An arginine, long and positively charged, projects from a strand of the target among hydrophobic and small polar side chains. The target is a carboxypeptidase-like regulatory domain-containing protein from Roseivirga spongicola, and the binder is a nanobody. All structures and binding changes here are computed predictions, not measurements.

Target sequence: MNWHRPTFLFVTALALTFIGCSPTRYQRSGYDIRTKMEQTSFYDKGLNGKSKISGLVYSRTDSTFLEEAIIFYDKSSATPTNDKGEFSIDLAPGKYILTFRYLGHNTYVTKALKLEQNEHLIILLRLGTSVIE

Starting nanobody: QVQLVETGGGLVQAGGSLRLSCAASGNTSNINMMGWYRQAPGKQRELVAAIVRDGSTLYADSVQGRFTISRDNAKNAVYLQMNSLTPEDTAVYFCNAFMIPYPDDPEVYDYWGQGTQVTVSS

Predicted complex (target, then binder):
């Protein structure tokens, strides 16, 4: 019996094997119970009718400040934390959802934060992890 | 789903330059940030550089002034120009895409490339 070996099936199997080795990851995040957020606000006439969010980001696991955590505060914009885990965002009054991201910790998405004219909101965020160490 | 393909790694002498490329394919319209992380053997993966949807850029302190991230929106690609390389820059470099597909839904996604080796000889 003379019939062609399906070389295509072997190539397809090897291609699927290599695709399976590729580290394509996504992280589903949201109401992460291991992350703890505290907030307080005050009014500052120096904001001239604008609003401000500032705060600290640190690890819930070991209480270290998280440098270069990324805070997304609208559809297109983000800001990093500095070497002391500090961030600051100058905003118009309005409603904002913040997403806090740091590799090795859970991503945290806030509830809607309503900011009034001259309101300075301060956030203390302790990012959790999904891995028990 | 998003897929990321890195190219441009290799061996280079200290003081030299490399340019990394990362092309994104698939469902790319909601990508909020793309960038590069690196991991040396025995070390944690760390941020190198990122470009946000609004075009703003972020750099680790250790690479500021030496590395430049740029983007080509028509190709859904980001590039990392690495100048004045030192042996401390030796690592596997990973492309990352961060996606917030629905702003009123807390679900978010990270996508990672396979990684490309950069080796800087003394």
């Amino acid at each position: 019996m003379n019939w062609h070996r399906p070389t295509f099936l072997f190539v397809t199997a090897l291609a699927l094997t290599f695709i399976g080795c590729s580290p394509t990851r996504y992280q589903r995040s949201g109401y992460d119970i291991r992350t703890k957020m505290e907030q307080t606000s005050f009014y500052d006439k120096g904001l001239n009718g604008k609003s401000k969010i500032s705060g600290l980001v640190y690890s819930r696991t070991d209480s270290t400040f998280l440098e270069e955590a990324i805070i997304f505060y609208d559809k297109s914009s983000a800001t990093p934390t500095n070497d002391k885990g500090e961030f600051s965002i100058d905003l118009a009054p309005g409603k904002y959802i913040l997403t806090f991201r740091y590799l090795g910790h859970n991503t945290y998405v806030t509830k809607a934060l309503k900011l009034e004219q001259n309101e300075h909101l301060i956030i203390l965020l302790r990012l959790g992890t999904s891995v028990i160490e | 789903q998003v897929q990321l393909v890195e190219t441009g790694g290799g061996l280079v002498q200290a003081g030299g330059s490399l340019r990394l490329s990362c092309a994104a394919s698939g469902n790319t319209s909601n990508i909020n940030m793309m960038g590069w992380y690196r991991q040396a053997p025995g070390k944690q993966r760390e941020l190198v550089a990122a470009i946000v949807r609004d075009g703003s850029t972020l750099y680790a302190d250790s690479v500021q002034g030496r590395f430049t991230i740029s983007r080509d929106n028509a190709k859904n690609a980001v590039y990392l120009q690495m100048n004045s390389l030192t042996p401390e820059d030796t690592a596997v470099y990973f492309c990352n895409a961060f996606m917030i597909p629905y702003p009123d839904d807390p679900e978010v996604y990270d996508y990672w490339g396979q990684g490309t080796q950069v080796t800087v000889s003394s």

Residues are numbered sequentially along each chain, not by an antibody scheme. The arginine is target R101, and the nanobody initially covers it and nearby target I70, F72 and T99. Every mutation is in the binder, and each variant is built on and compared with the working design, the best so far.

Problem 1. Binder Y111, in CDR3, packs against target T24 and Y26. What does Y111D do?

Solution. The variant comes out behind in the prediction. Aspartate keeps no steady contact, probably because a short, charged side chain cannot replace the ring's packing surface.

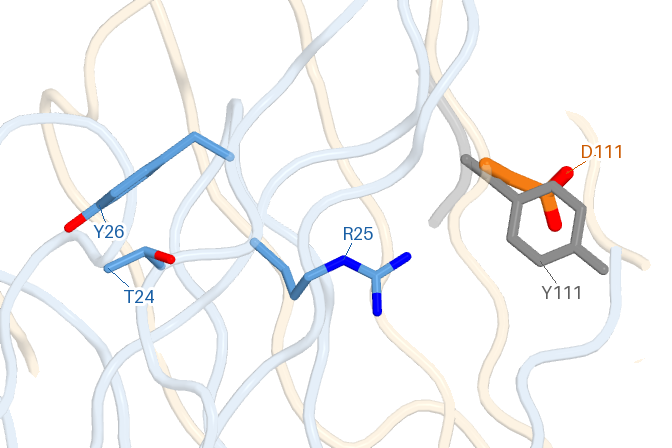
Y111D near target T24, R25 and Y26, with the old side chain gray, the new one orange and target residues blue. Dashes in these pictures mark polar contacts in a single prediction; the text goes by what most predictions agree on, which may be fewer bonds.

Problem 2. Binder F98, in CDR3, lies against target F72, T99 and R101. How does F98V fare?

Solution. It is predicted to be severely damaging, and no reliable binding pose emerges. Valine is hydrophobic too, but likely too short to span this patch, and it has no ring to set against phenylalanine or arginine.

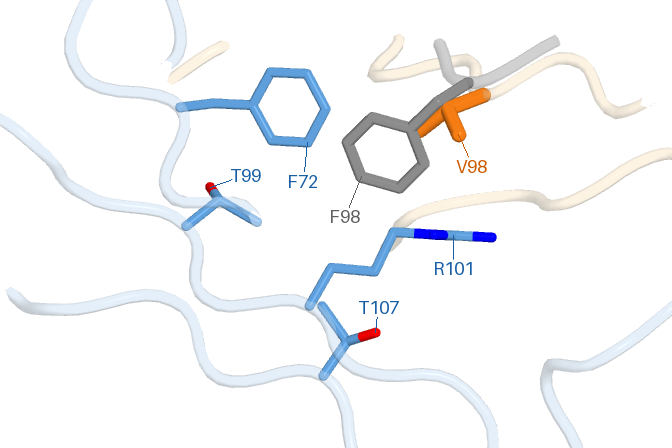
F98V with target F72, T99, R101 and T107.

Problem 3. In CDR2, binder V52 rests on target S77 and A78. What follows from V52T?

Solution. The calculation strongly disfavors it. Threonine only grazes target S76 and A78. It has nearly the shape of valine, so the likely trouble is a hydroxyl where nonpolar packing is needed.

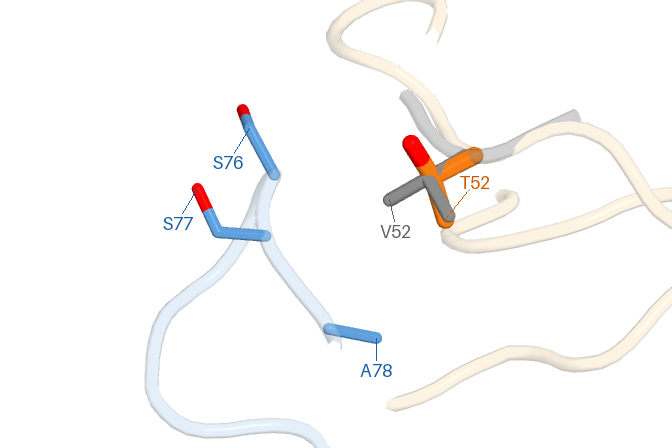
V52T beside target S76, S77 and A78.

Problem 4. Binder R53 in CDR2 packs on target S76, while in CDR3, P103 brushes target I97 and V108 touches target T107. What is the effect of R53Q+P103S+V108I?

Solution. The predicted effect is negative. Binder Q53 and I108 keep the same partners, S103 has none, and the nanobody shifts. Losing proline may loosen the loop, but no single mutation can be blamed.

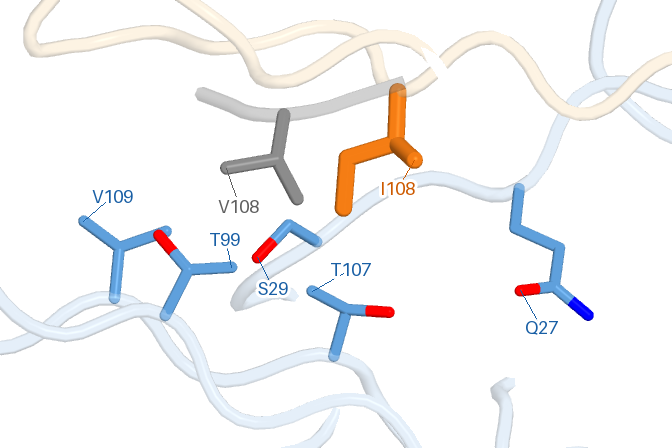
V108I among target Q27, S29, T99, T107 and V109.

Problem 5. Binder V52 sits on target S77 and A78, and L58, also in CDR2, on target I70 and P80. How does V52L+L58W compare?

Solution. This variant is expected to be a much weaker binder and has no dependable pose. Both side chains grow, so crowding is plausible, though either could be responsible.

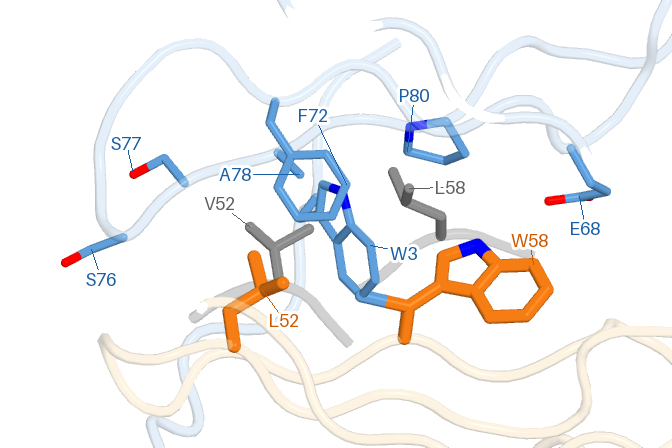
V52L+L58W with target E68, S77, A78 and P80 among the surrounding residues.

Problem 6. In CDR3, binder P106 contacts target G30 and V109, and V108 contacts target T107. What happens with P106W+V108H?

Solution. It is disfavored by the calculation. In a shifted pose, tryptophan lies on target V109, T110 and K111, and histidine stays on target T107. These contacts do not explain the loss.

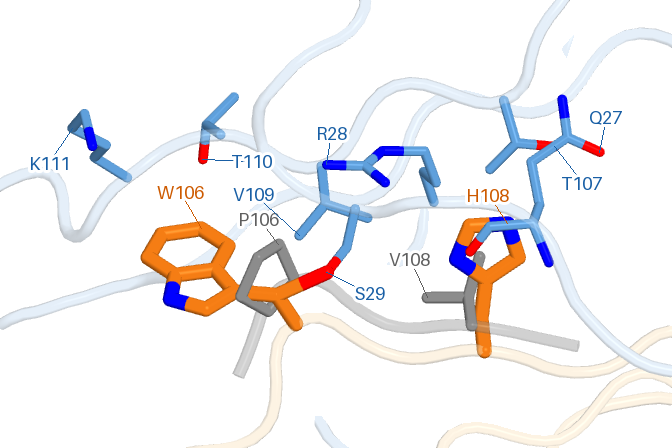
P106W+V108H near target T107, V109, T110 and K111.

Problem 7. Binder V52 packs on target S77 and A78, and V108 on target T107. What does V52I+V108T do?

Solution. It comes out ahead in the prediction and becomes the working design. Both residues keep their partners. Isoleucine preserves valine's nonpolar, beta-branched character and may fill the space better, while threonine may suit a polar neighbor. The credit belongs to the pair.

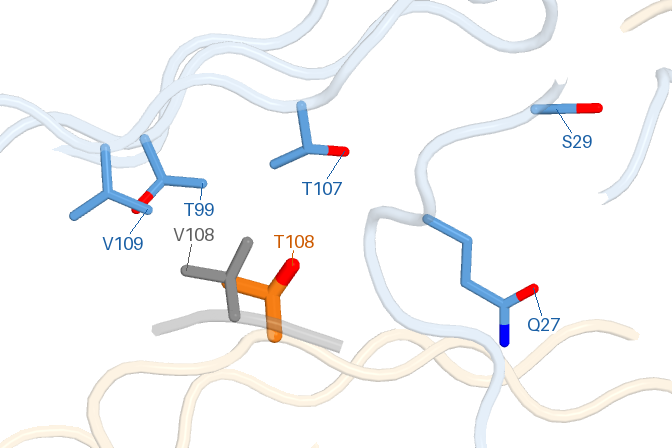
V108T among target Q27, S29, T99, T107 and V109.

Problem 8. Binder L58 lies on target I70 and P80. How does L58I fare?

Solution. The change is predicted to be advantageous and is carried forward. Isoleucine touches the same residues with the same volume, so its earlier branch point probably fits this hydrophobic patch better or steadies the binder's strand.

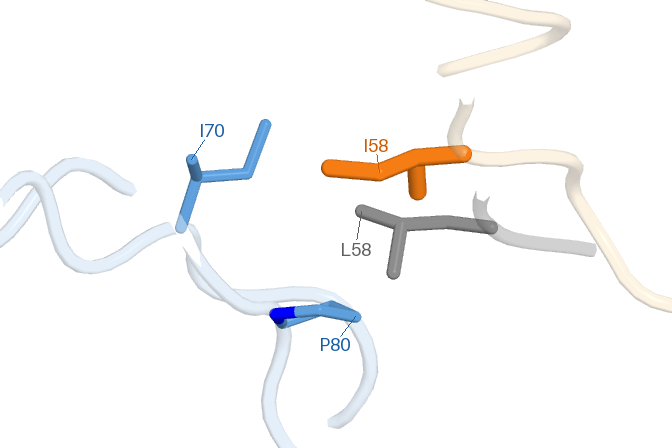
L58I against target I70 and P80.

Problem 9. Binder D54, in CDR2, packs on target S76, shares a backbone hydrogen bond with it, and hydrogen-bonds to target S77. In CDR3, D104 and P106 currently have no steady partners. What comes of D54N+D104G+P106Y?

Solution. The variant falls behind in the prediction. Asparagine preserves the contacts, and glycine skims target I97. Tyrosine packs on target S29, G30, Y31 and V109, with a backbone hydrogen bond to G30. The added contacts leave the loss unexplained, although glycine may make the loop too flexible.

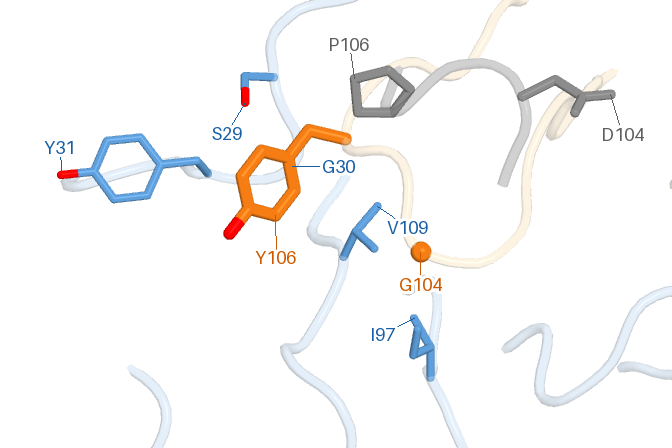
P106Y+D104G near target S29, G30, Y31, I97 and V109, with the old binder laid onto the new pose.

Problem 10. Binder T28 in CDR1 and P101 and P106 in CDR3 all lack steady target contacts. What does T28I+P101D+P106Y do?

Solution. The predicted effect is positive, making this the working design. Binder I28 and D101 remain without partners, while Y106 packs on target I97 and V109. The pose shifts, and the unchanged binder Y102 now packs on target D74 and K75 and hydrogen-bonds to the D74 backbone. Replacing the prolines may let CDR3 settle differently. P106Y also appeared in the previous variant, so its value may depend on its neighbors.

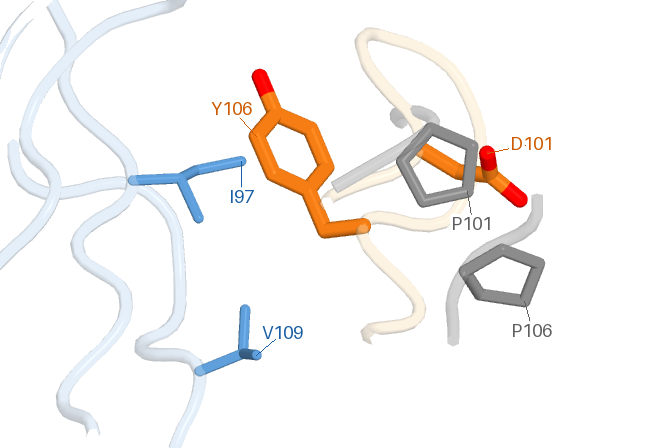
P106Y+P101D with target I97 and V109, the old binder laid onto the new pose.

Problem 11. Binder N32, in CDR1, packs on target F72 and hydrogen-bonds to the target K75 backbone. In CDR3, D110 forms a salt bridge with target R101, and Y111 now touches target P23. How does N32H+D110S+Y111R fare?

Solution. It is heavily disfavored by the calculation, with no credible pose. Removing the arginine's charge partner while adding a positive charge next door is a likely cause, though histidine may also fit poorly.

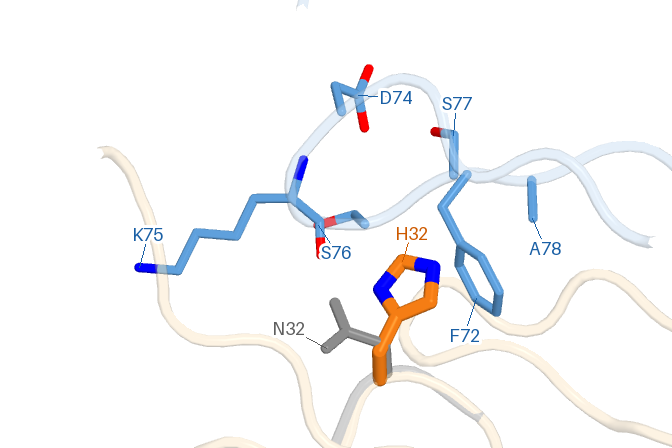
N32H near target F72, D74 and K75, with the variant laid onto the earlier design's pose.

Problem 12. Binder I58 contacts target I70 and P80, I100 in CDR3 contacts target F72 and T99, and D110 pairs with target R101. What is the result of I58F+I100W+D110Y?

Solution. A far weaker binder is expected, and its placement is uncertain. The aromatic rings may overfill closely packed positions, and tyrosine cannot form the salt bridge. These costs cannot be separated.

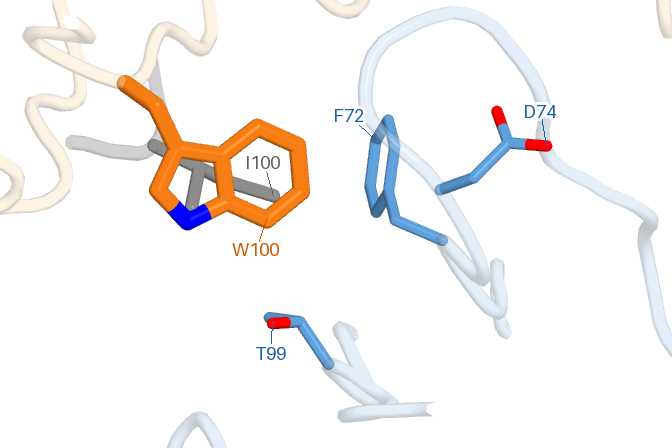
I100W near target F72, D74 and T99, with the variant laid onto the earlier design's pose.

Problem 13. Binder S56, in CDR2, lightly touches target A78. In CDR3, N96 hydrogen-bonds to target R101, and F98 covers target F72, T99 and R101. What does S56T+N96Q+F98D do?

Solution. The predicted effect is strongly negative, and no trustworthy pose is found. Aspartate might seem a match for arginine, but it gives up the ring, as F98V did. That loss is the leading suspect, although the other mutations may contribute.

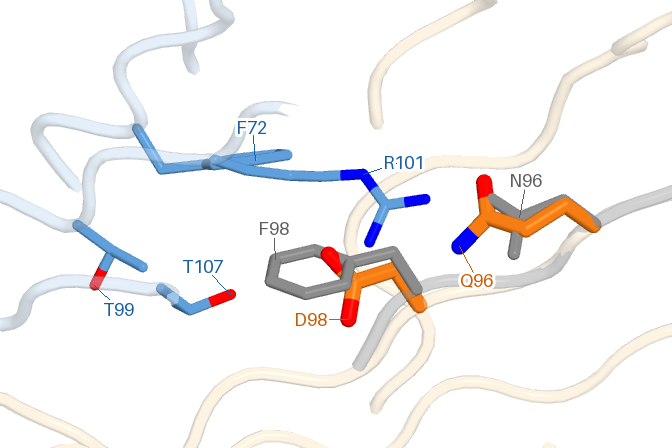
F98D+N96Q near target F72, T99, R101 and T107, with the variant laid onto the earlier design's pose.

Problem 14. Binder N32 meets target F72 and the K75 backbone, I58 packs on target I70 and P80, and N96 bonds to target R101. How does N32Q+I58K+N96W compare?

Solution. It comes out far behind in the prediction. Glutamine keeps its contacts, lysine trades hydrophobic packing for a salt bridge with target E68, and tryptophan hardly reaches target R101. As the pose shifts, binder I52 gains target I70 and binder Y109 gains target Y26. However, binder M33 leaves target I70, and in the framework, Y37 loses its hydrogen bond to target R101 and R45 its packing on target L103. The gains apparently cannot offset this disruption.

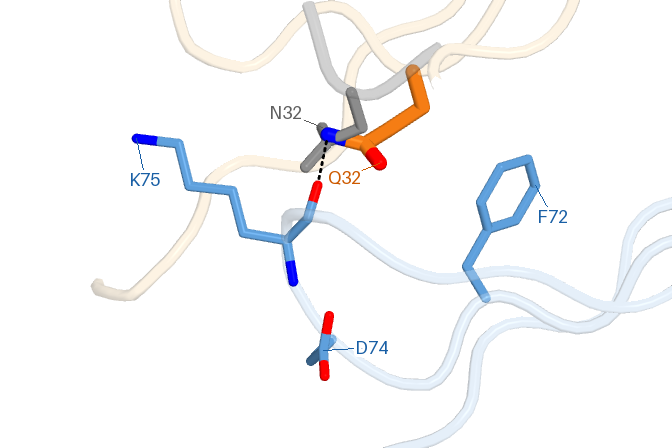
N32Q beside target F72, D74 and K75.

Problem 15. Binder Y102 engages target D74 and K75, and Y106 lies on target I97 and V109. What follows from Y102N+Y106I?

Solution. The pair is predicted to be damaging. The pose moves, isoleucine retains its partners, and asparagine has no steady contact. Lost reach at position 102 is the likelier cause, though it is not tested alone.

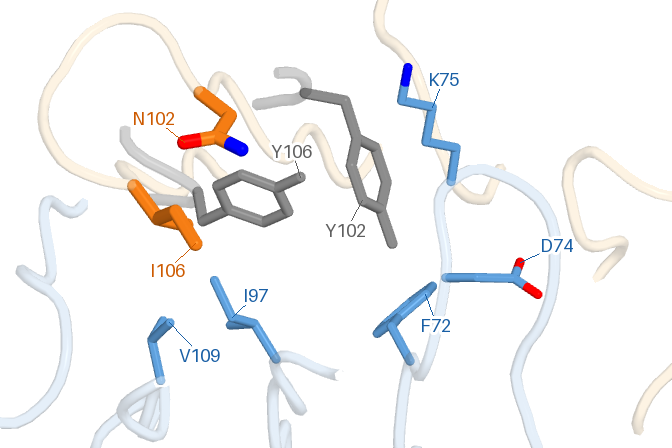
Y106I+Y102N with target F72, D74, K75, I97 and V109.

Problem 16. Binder D54 hydrogen-bonds to target S77 and the S76 backbone, and packs on S76. What does D54N do by itself?

Solution. It is predicted to be tolerated, with no clear gain, so the working design stands. Asparagine keeps these contacts and adds a hydrogen bond to the target S76 backbone. Shape and hydrogen bonding seem to matter more here than charge.

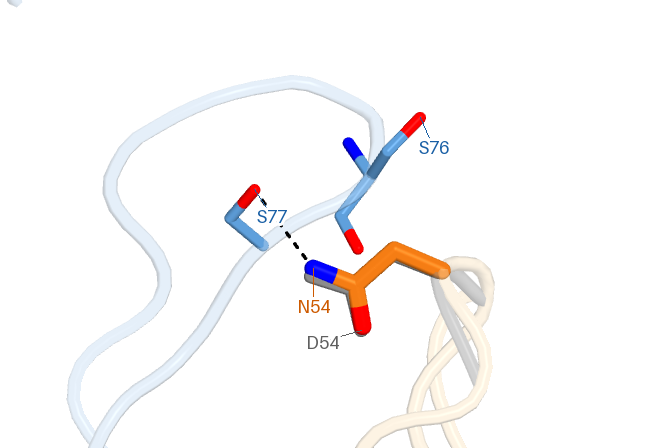
D54N beside target S76 and S77.

Problem 17. Binder M33, in CDR1, now packs on target I70, F72 and R101, while D54 holds target S76 and S77. How does M33S+D54N fare?

Solution. The calculation rates it about level, and it is not adopted. Asparagine behaves as before, and serine touches only target F72. Since D54N alone is neutral, methionine's wider packing appears to add little.

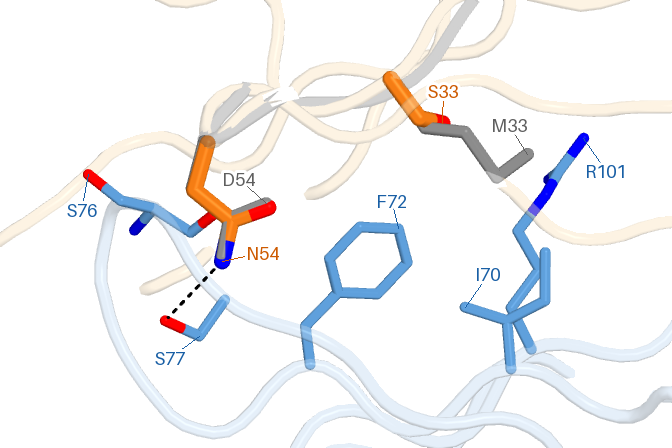
D54N+M33S with target I70, F72, S76, S77 and R101.

Problem 18. Binder M34, in CDR1, has no steady target contact. What is the effect of M34L?

Solution. The predicted effect is neutral, and M34 stays. Leucine also has no partner, consistent with a conservative swap away from the interface.

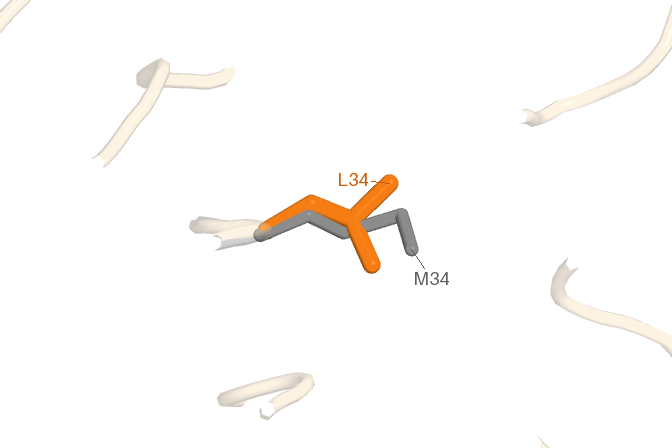
M34L, with no target residue close enough to be drawn.

The best design overall is the variant from Problem 10, which carries T28I+V52I+L58I+P101D+P106Y+V108T. It comes out far ahead of the starting nanobody in the prediction, and its interface is modelled with confidence.

Final nanobody: QVQLVETGGGLVQAGGSLRLSCAASGNISNINMMGWYRQAPGKQRELVAAIIRDGSTIYADSVQGRFTISRDNAKNAVYLQMNSLTPEDTAVYFCNAFMIDYPDDYETYDYWGQGTQVTVSS

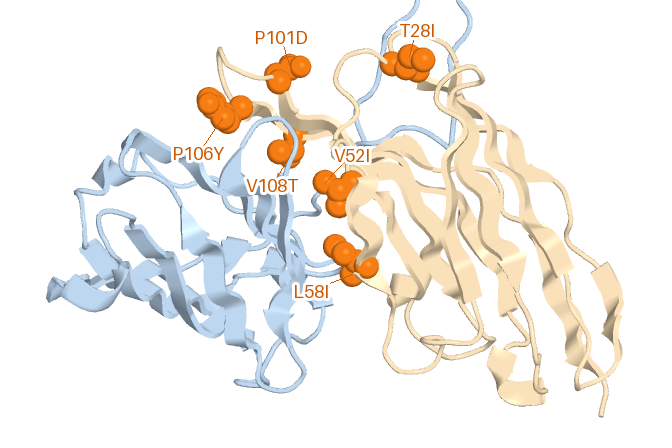
The final complex, with the target pale blue, the binder pale orange and side chains that differ from the start as orange spheres.

The predictions favor a binder that covers target F72, T99 and R101 with an aromatic ring at position 98, flanked by I100. They favor keeping polar partners around target R101, namely binder Y37, N96 and the negatively charged D110, though these are never mutated alone. In CDR2, they favor isoleucine at 58 against target I70 and P80, and a nonpolar, beta-branched residue at 52 against target S77 and A78. Binder position 54 can meet target S76 and S77 with either aspartate or asparagine. The favored CDR3 also sets Y102 against target D74 and K75, and Y106 against target I97 and V109, while binder positions 33 and 34 allow some latitude.

The clearest things to avoid, by these calculations, are losing the ring at binder position 98 and placing a hydroxyl at 52. Combinations that put bulky aromatics at 58, 96 or 100, put lysine at 58, or remove the charge at 110 are also strongly disfavored. At this site, the predictions reward well-fitted side chains more consistently than larger ones or extra contacts.